# Designing a minibinder against LpoB

The target was the penicillin-binding protein activator LpoB from Ferrovum sp., or possibly one domain of it.

Target sequence: MKSNRTIAGVLTAATIGLAACSTLDVGQPPSVASNASWALLPMANFTETPDAGDRVASIAESILHQKGGMDLKRFPVKDEKDTFILGNNAKLQQAAMDWASQNRIQYALTGSVQEWRYKTGVDGEPAVSVTFNLVDMTTGKIVWSATGSRSGWSRSSVGSVGQTLIDQLLTPIEHAR

Starting binder: QNNPNGKMTYQEYMKRQMKKAIERLLERYEKLKKKKDKKDEKKDEKEEEEEEELRKIIAKQQKQLKEFEKLERSQ

Modelled complex:
């Protein structure tokens, strides 16, 4: 009599996970009306990488548009010289806040980039660090913050690592609507 | 760890973040300078480029912080 050995499959899923990890510190967003008006303001660039702030802002805008359901306006930065200025310019920040007030924006999304580079001496591993702040335009005060960092494997790009981090950081804002 | 929700204006927050950013850049810069100062340790070309970039951005961000402080005082 042949015994049937059922391969009771412990499928050993040889899952090779990516070595990329995020570190997140995310606050609780406020309750926001579904029809609230939002603005995306310029991101400060605290890195040596040109245009890192604008790159993060563009990624954030794309992610928020893909999710839908948000009335989002982006502050128009029209001077190409501003894309070469490192860090946040105080007059530009004031102009963006004045613009948001004039457009009756209720919540302004802004923030800063702390790292956006390939690390030297570690095979060029990409490393990003981003902070978002949500400003209540009525009070001028921050009502939500999210900060995080992510690194990737040396063959990953800062763009792909950054997109993942930004999506993770913005998830609570998506659920607040 | 510094969660500023509801506690401070964005201007106050940005000033603090600019100071922290300058400190982080200075720490990176000083590490690269120490490598150059050691006789038996040499920086590669990318590290020399990074050192010069850090020197320039630190100077620019210190100037931006001063402009931010001037604007704060005028309000």
């Amino acid at each position: 009599m042949k015994s049937n050995r059922t391969i009771a499959g412990v499928l050993t899923a040889a899952t090779i996970g990516l070595a990329a990890c995020s570190t997140l510190d995310v606050g609780q967003p406020p309750s926001v009306a579904s029809n609230a008006s939002w603005a995306l303001l310029p991101m400060a660039n605290f890195t040596e990488t040109p245009d890192a702030g604008d790159r993060v802002a563009s990624i954030a805008e794309s992610i928020l548009h893909q999710k839908g359901g948000m009335d989002l306006k982006r502050f128009p930065v029209k001077d190409e010289k501003d894309t070469f200025i490192l860090g946040n310019n105080a007059k530009l920040q004031q102009a963006a806040m004045d613009w948001a007030s004039q457009n009756r924006i209720q919540y302004a999304l802004t923030g800063s980039v702390q790292e956006w580079r390939y690390k030297t001496g570690v095979d060029g591993e990409p490393a990003v660090s981003v902070t978002f702040n949500l400003v209540d335009m009525t009070t001028g005060k921050i009502v939500w913050s999210a900060t995080g960092s992510r690194s990737g494997w040396s063959r990953s790009s800062v763009g792909s690592v950054g997109q993942t981090l930004i999506d993770q950081l913005l998830t609570p804002i998506e659920h607040a609507r | 760890q510094n969660n500023p929700n509801g506690k401070m204006t964005y201007q106050e927050y940005m000033k603090r973040q600019m100071k922290k950013a300058i400190e982080r850049l200075l720490e990176r810069y000083e590490k690269l300078k120490k490598k150059k100062d050691k006789k038996d340790e040499k920086k590669d070309e990318k590290e020399e480029e990074e050192e010069e970039e850090l020197r320039k951005i630190i100077a620019k961000q210190q100037k931006q912080l001063k402009e931010f402080e001037k604007l704060e005082r005028s309000q």

The target's site included a strand surface around N133 and V135, the neighboring I142, a loop carrying F46 and E48, and a helix bearing A90. The 75-residue binder met it with an N-terminal loop and two helices.

Every structure and binding outcome here was computed, not measured. Each trial made replacements in the parent, the best design up to that point.

## Trial 1

Replacing N to Q at position 3, R to H at position 24 and R to K at position 28 was predicted to weaken binding greatly. Neither Q3 nor H24 held a steady contact, whereas R24 had rested against target Q114. K28 kept the salt bridge to target E48 but stopped packing against target R117. Losing the arginines' reach may have mattered.

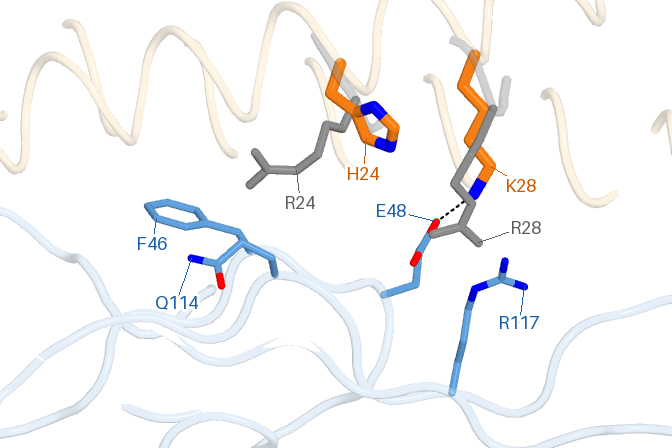
R to K at position 28 and R to H at position 24 near target E48, Q114 and R117, with old side chains gray, new ones orange and target residues blue. Dashes in these pictures mark polar contacts in a single prediction; the text follows the consensus of the predictions, so the two can differ.

## Trial 2

With E to D at position 50 and F to Y at position 68, the modelled interface deteriorated. The shorter D50 retained a hydrogen bond to target T120 but lost the salt bridge to target R117. Y68 stayed against target A90 and added a hydrogen bond to target Q93, evidently without a net benefit.

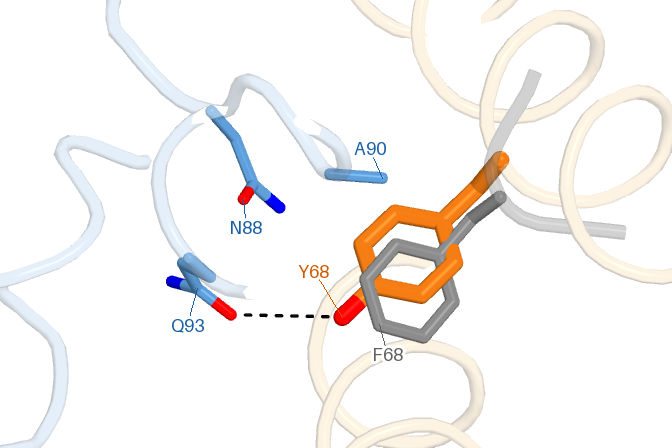
F to Y at position 68, beside target N88, A90 and Q93.

## Trial 3

Y to N at position 13, L to N at position 71 and Q to E at position 75 left predicted binding about unchanged. N13 kept target I142 but lost target N133, N71 still touched target A90, and E75 gave up a hydrogen bond to target Q94. The pose shifted, and new hydrogen bonds from binder Y10 and Q64 may have compensated.

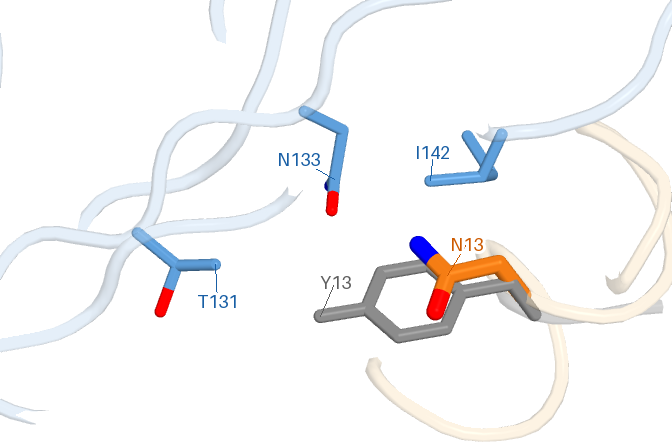
Y to N at position 13, near target T131, N133 and I142.

## Trial 4

M to G at position 8 with R to H at position 24 was strongly disfavored by the calculation. M8 had only grazed target K141 and I142, and R24 had met target Q114. The variant could not be placed reliably, so contacts offered no explanation. H24 had now appeared in two large setbacks, though never alone.

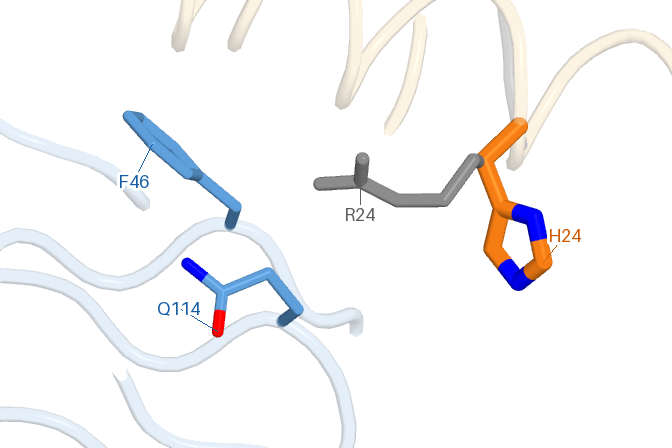
R to H at position 24 near target F46 and Q114, with the variant laid onto the parent's pose.

## Trial 5

The predicted effect of E to D at position 50, I to F at position 57 and Q to M at position 61 was roughly neutral. The larger F57 extended from target E48 onto F46, T47 and I85, while M61 remained against target F46. This wider packing perhaps offset D50's loss of the salt bridge and hydrogen bond.

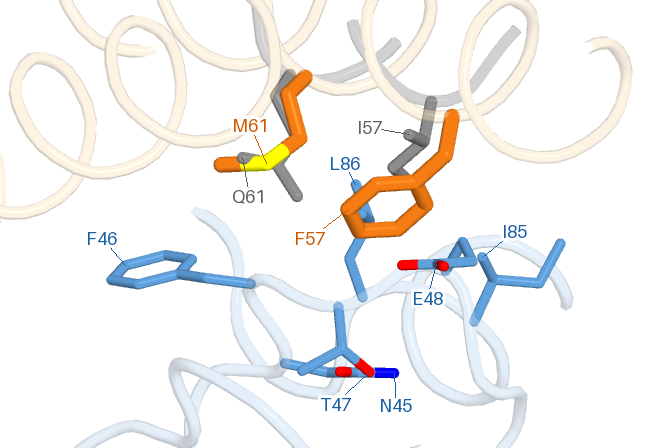
I to F at position 57 and Q to M at position 61, near target F46, T47, E48 and I85.

## Trial 6

N to A at position 5 and I to N at position 57 gave a better predicted binder. Where N5 had only brushed the surface, A5 settled against target I142, V143 and W144. Binder N3 gained a hydrogen bond to the backbone of target S145, suggesting that a small side chain let the loop sit closer. Position 57 moved from target E48 to L86, and binder R24 left target Q114. Both replacements entered the new parent.

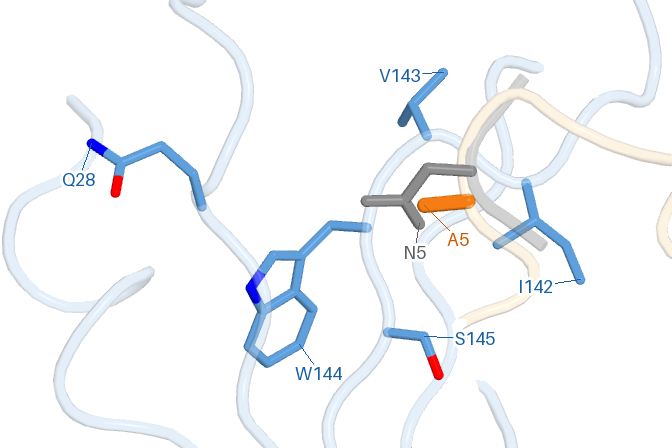
N to A at position 5, beside target I142, V143, W144 and S145.

## Trial 7

The modelled interface deteriorated sharply with P to R at position 4, Y to L at position 10 and R to L at position 28. R4 abandoned target I142 and S145, and uncharged L28 could not pair with target E48. L10 kept most of the tyrosine's contacts, except target N133. The pose shifted and binder N3 and A5 lost contacts, possibly because rigid proline had organized their loop.

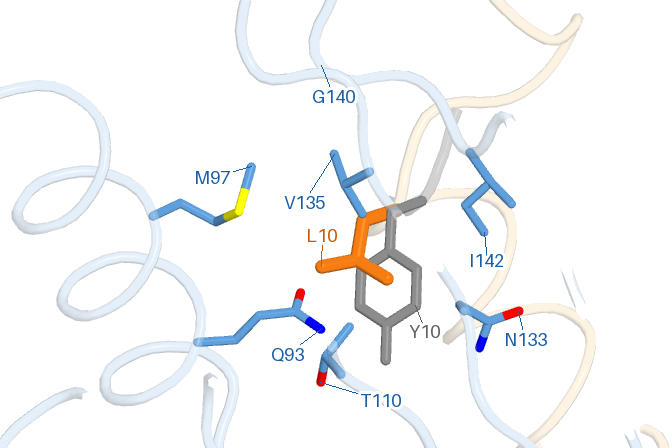
Y to L at position 10, among target T110, N133, V135 and I142.

## Trial 8

P to N at position 4 and Y to Q at position 10 were predicted to weaken binding. N4 added hydrogen bonds to target N133 and S145, and Q10 to target Q93 and N133. However, both Q10 and binder A5 lost target I142. Polar groups must shed water to bind, so these bonds may not have repaid the lost nonpolar packing.

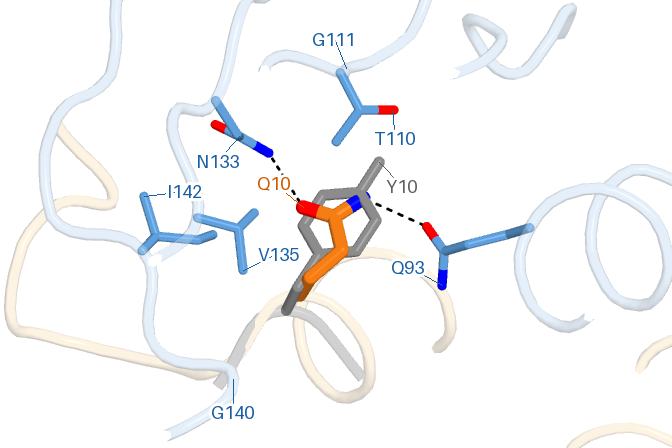
Y to Q at position 10, near target Q93, N133, V135 and I142.

## Trial 9

N to Q at position 3, Q to K at position 11 and N to D at position 57 made little predicted difference. The longer Q3 traded the backbone hydrogen bond at target S145 for bonds to the backbone and side chain of target D25. Position 11 stayed marginal, and D57 loosened from target L86. The parent was retained.

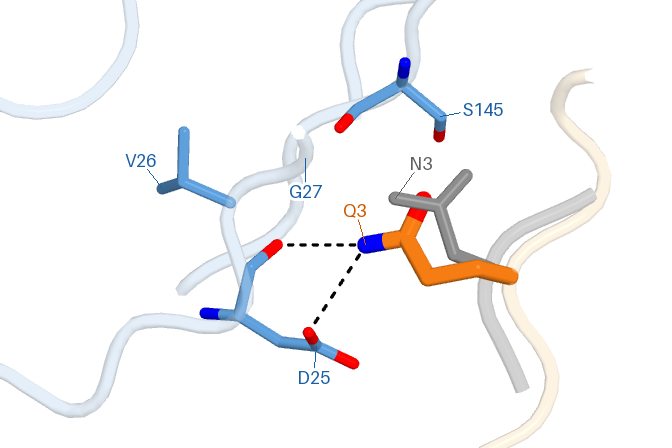
N to Q at position 3, near target D25 and S145.

## Trial 10

Q to M at position 61, E to I at position 67 and F to Y at position 68 produced a poorer predicted binder. M61 moved from target L86 and G87 to F46. I67 kept target K91, without a complementary charge, and lost target A90, which Y68 still touched. Farther away, binder N3 and A5 lost contacts, leaving several possible causes.

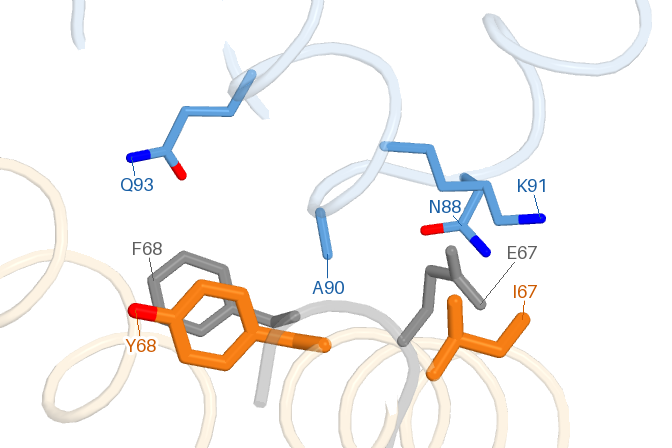
E to I at position 67 and F to Y at position 68, near target A90 and K91.

## Trial 11

The modelled interface held about level after M to L at position 14, Q to E at position 17 and A to S at position 21. L14 exchanged target A44, F46 and N88 for Q93. E17 and S21 both remained against target F46, whose ring apparently tolerated polar neighbors.

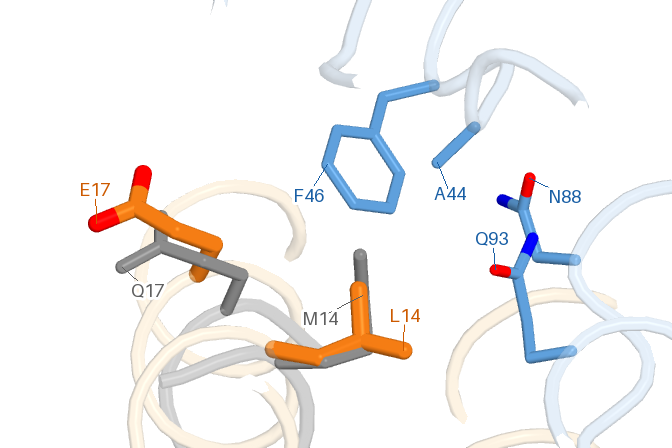
M to L at position 14 and Q to E at position 17, near target F46, N88 and Q93.

## Trial 12

N to Q at position 3, M to Q at position 14 and F to L at position 68 were neither favored nor disfavored by the calculation. Q3 again hydrogen-bonded to target D25, while Q14 surrendered the methionine's packing. L68 preserved contact with target A90, suggesting that no aromatic ring was needed there.

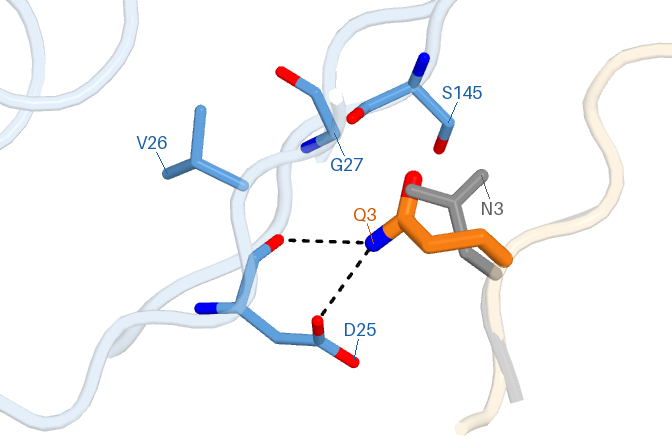
N to Q at position 3, with target D25, V26, G27 and S145.

## Trial 13

For Q to G at position 11 and Q to K at position 17, the predicted effect was negative. G11 lost only a faint contact with target Q93, and K17 still lay against target F46. Elsewhere, binder N3 lost its hydrogen bond to target S145. The local contacts explained little, although glycine may have destabilized the first helix.

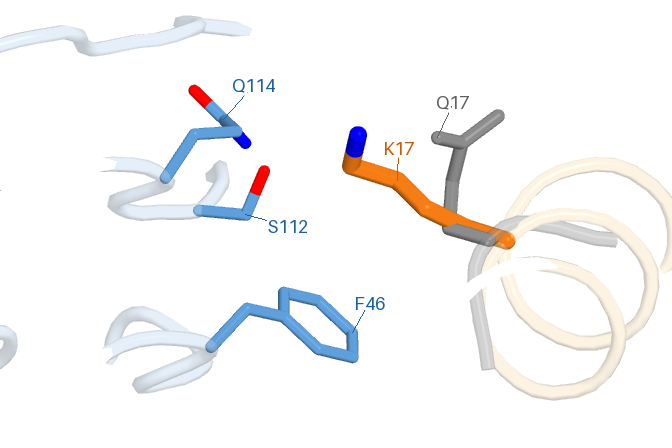
Q to K at position 17, near target F46, S112 and Q114.

## Trial 14

N to Q at position 3, Y to L at position 10 and Q to D at position 64 were predicted to strengthen binding. Q3 hydrogen-bonded to target D25 while touching S145. L10 exchanged target Q93 and N133 for M97 and kept T110, V135 and I142, a largely nonpolar setting suited to leucine. D64 hydrogen-bonded to target N89 instead of the A90 backbone.

No replacement could take sole credit, but leucine's fit here suggested that trial 7 had suffered from its other changes. All three passed into the new parent.

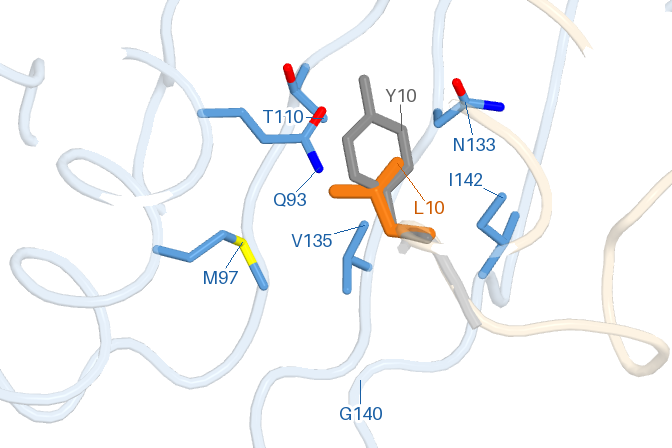
Y to L at position 10, among target M97, T110, V135 and I142.

## Trial 15

Predicted binding barely moved with Q to N at position 1, E to R at position 53 and L to I at position 54. Position 1 remained unengaged, and I54 drew back from target E48. R53 touched that glutamate without forming a salt bridge, which may explain why reversing the charge brought no evident gain.

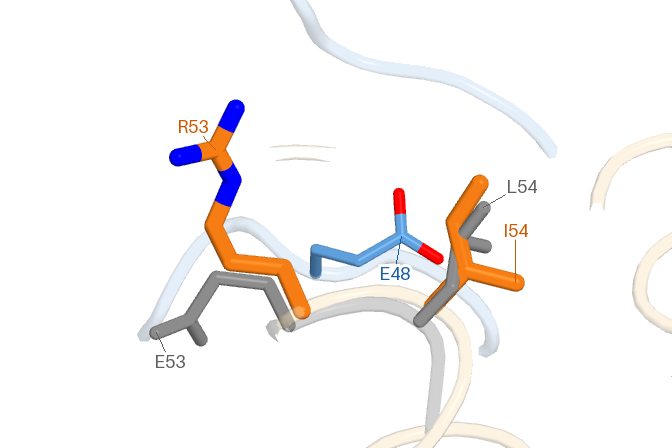
E to R at position 53 and L to I at position 54, beside target E48.

## Trial 16

A to T at position 5, L to R at position 25 and L to M at position 71 gave a much poorer predicted binder. R25 gained a salt bridge to target E48 and a hydrogen bond to the target F46 backbone, while M71 kept the leucine's contacts. T5, however, held only target V143, and binder Q3 lost its bond to the target D25 backbone. Branched threonine may have crowded the loop.

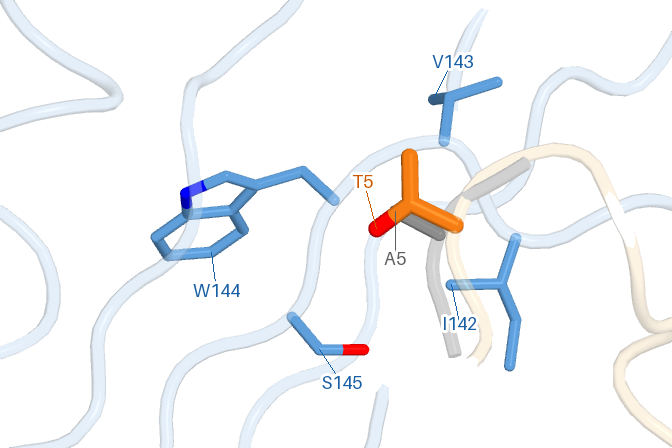
A to T at position 5, beside target I142, V143 and W144.

## What the target wants

The best design came from trial 14 and carried Q3, A5, L10, N57 and D64. It was a far better predicted binder than the start, with a confidently modelled interface.

Final binder: QNQPAGKMTLQEYMKRQMKKAIERLLERYEKLKKKKDKKDEKKDEKEEEEEEELRKNIAKQQKDLKEFEKLERSQ

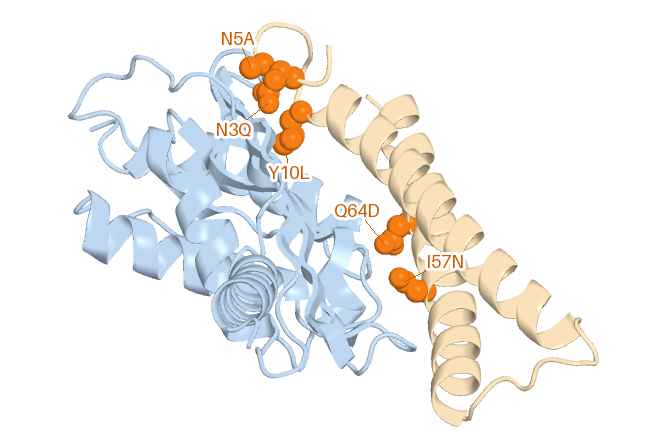
The final complex, with the target pale blue, the binder pale orange and side chains differing from the start as orange spheres.

The predictions favor a close-fitting N-terminal loop, with proline at binder position 4, small alanine at 5, and an amide at 3 able to reach target D25 or S145. Backbone hydrogen bonds from binder G6, M8 and L10 secure this stretch to target I142 and G140. Position 10 suits a hydrophobic side chain against target M97, V135 and I142.

Along the helices, the favored arrangement surrounds target F46 with binder Q17, M18, A21 and Q61, and pairs binder R28 with target E48 and binder E50 with target R117. Short polar residues at 57 and 64 supply hydrogen bonds, while binder F68 and L71 cover target A90.

Since replacements were always combined, the cautions are tentative. The predictions discourage replacing P4, R24 or R28, enlarging A5, or introducing glutamine at 10, glycine at 8 or 11, or tyrosine at 68. Extra hydrogen bonds and salt bridges did not rescue designs whose N-terminal loop lost packing.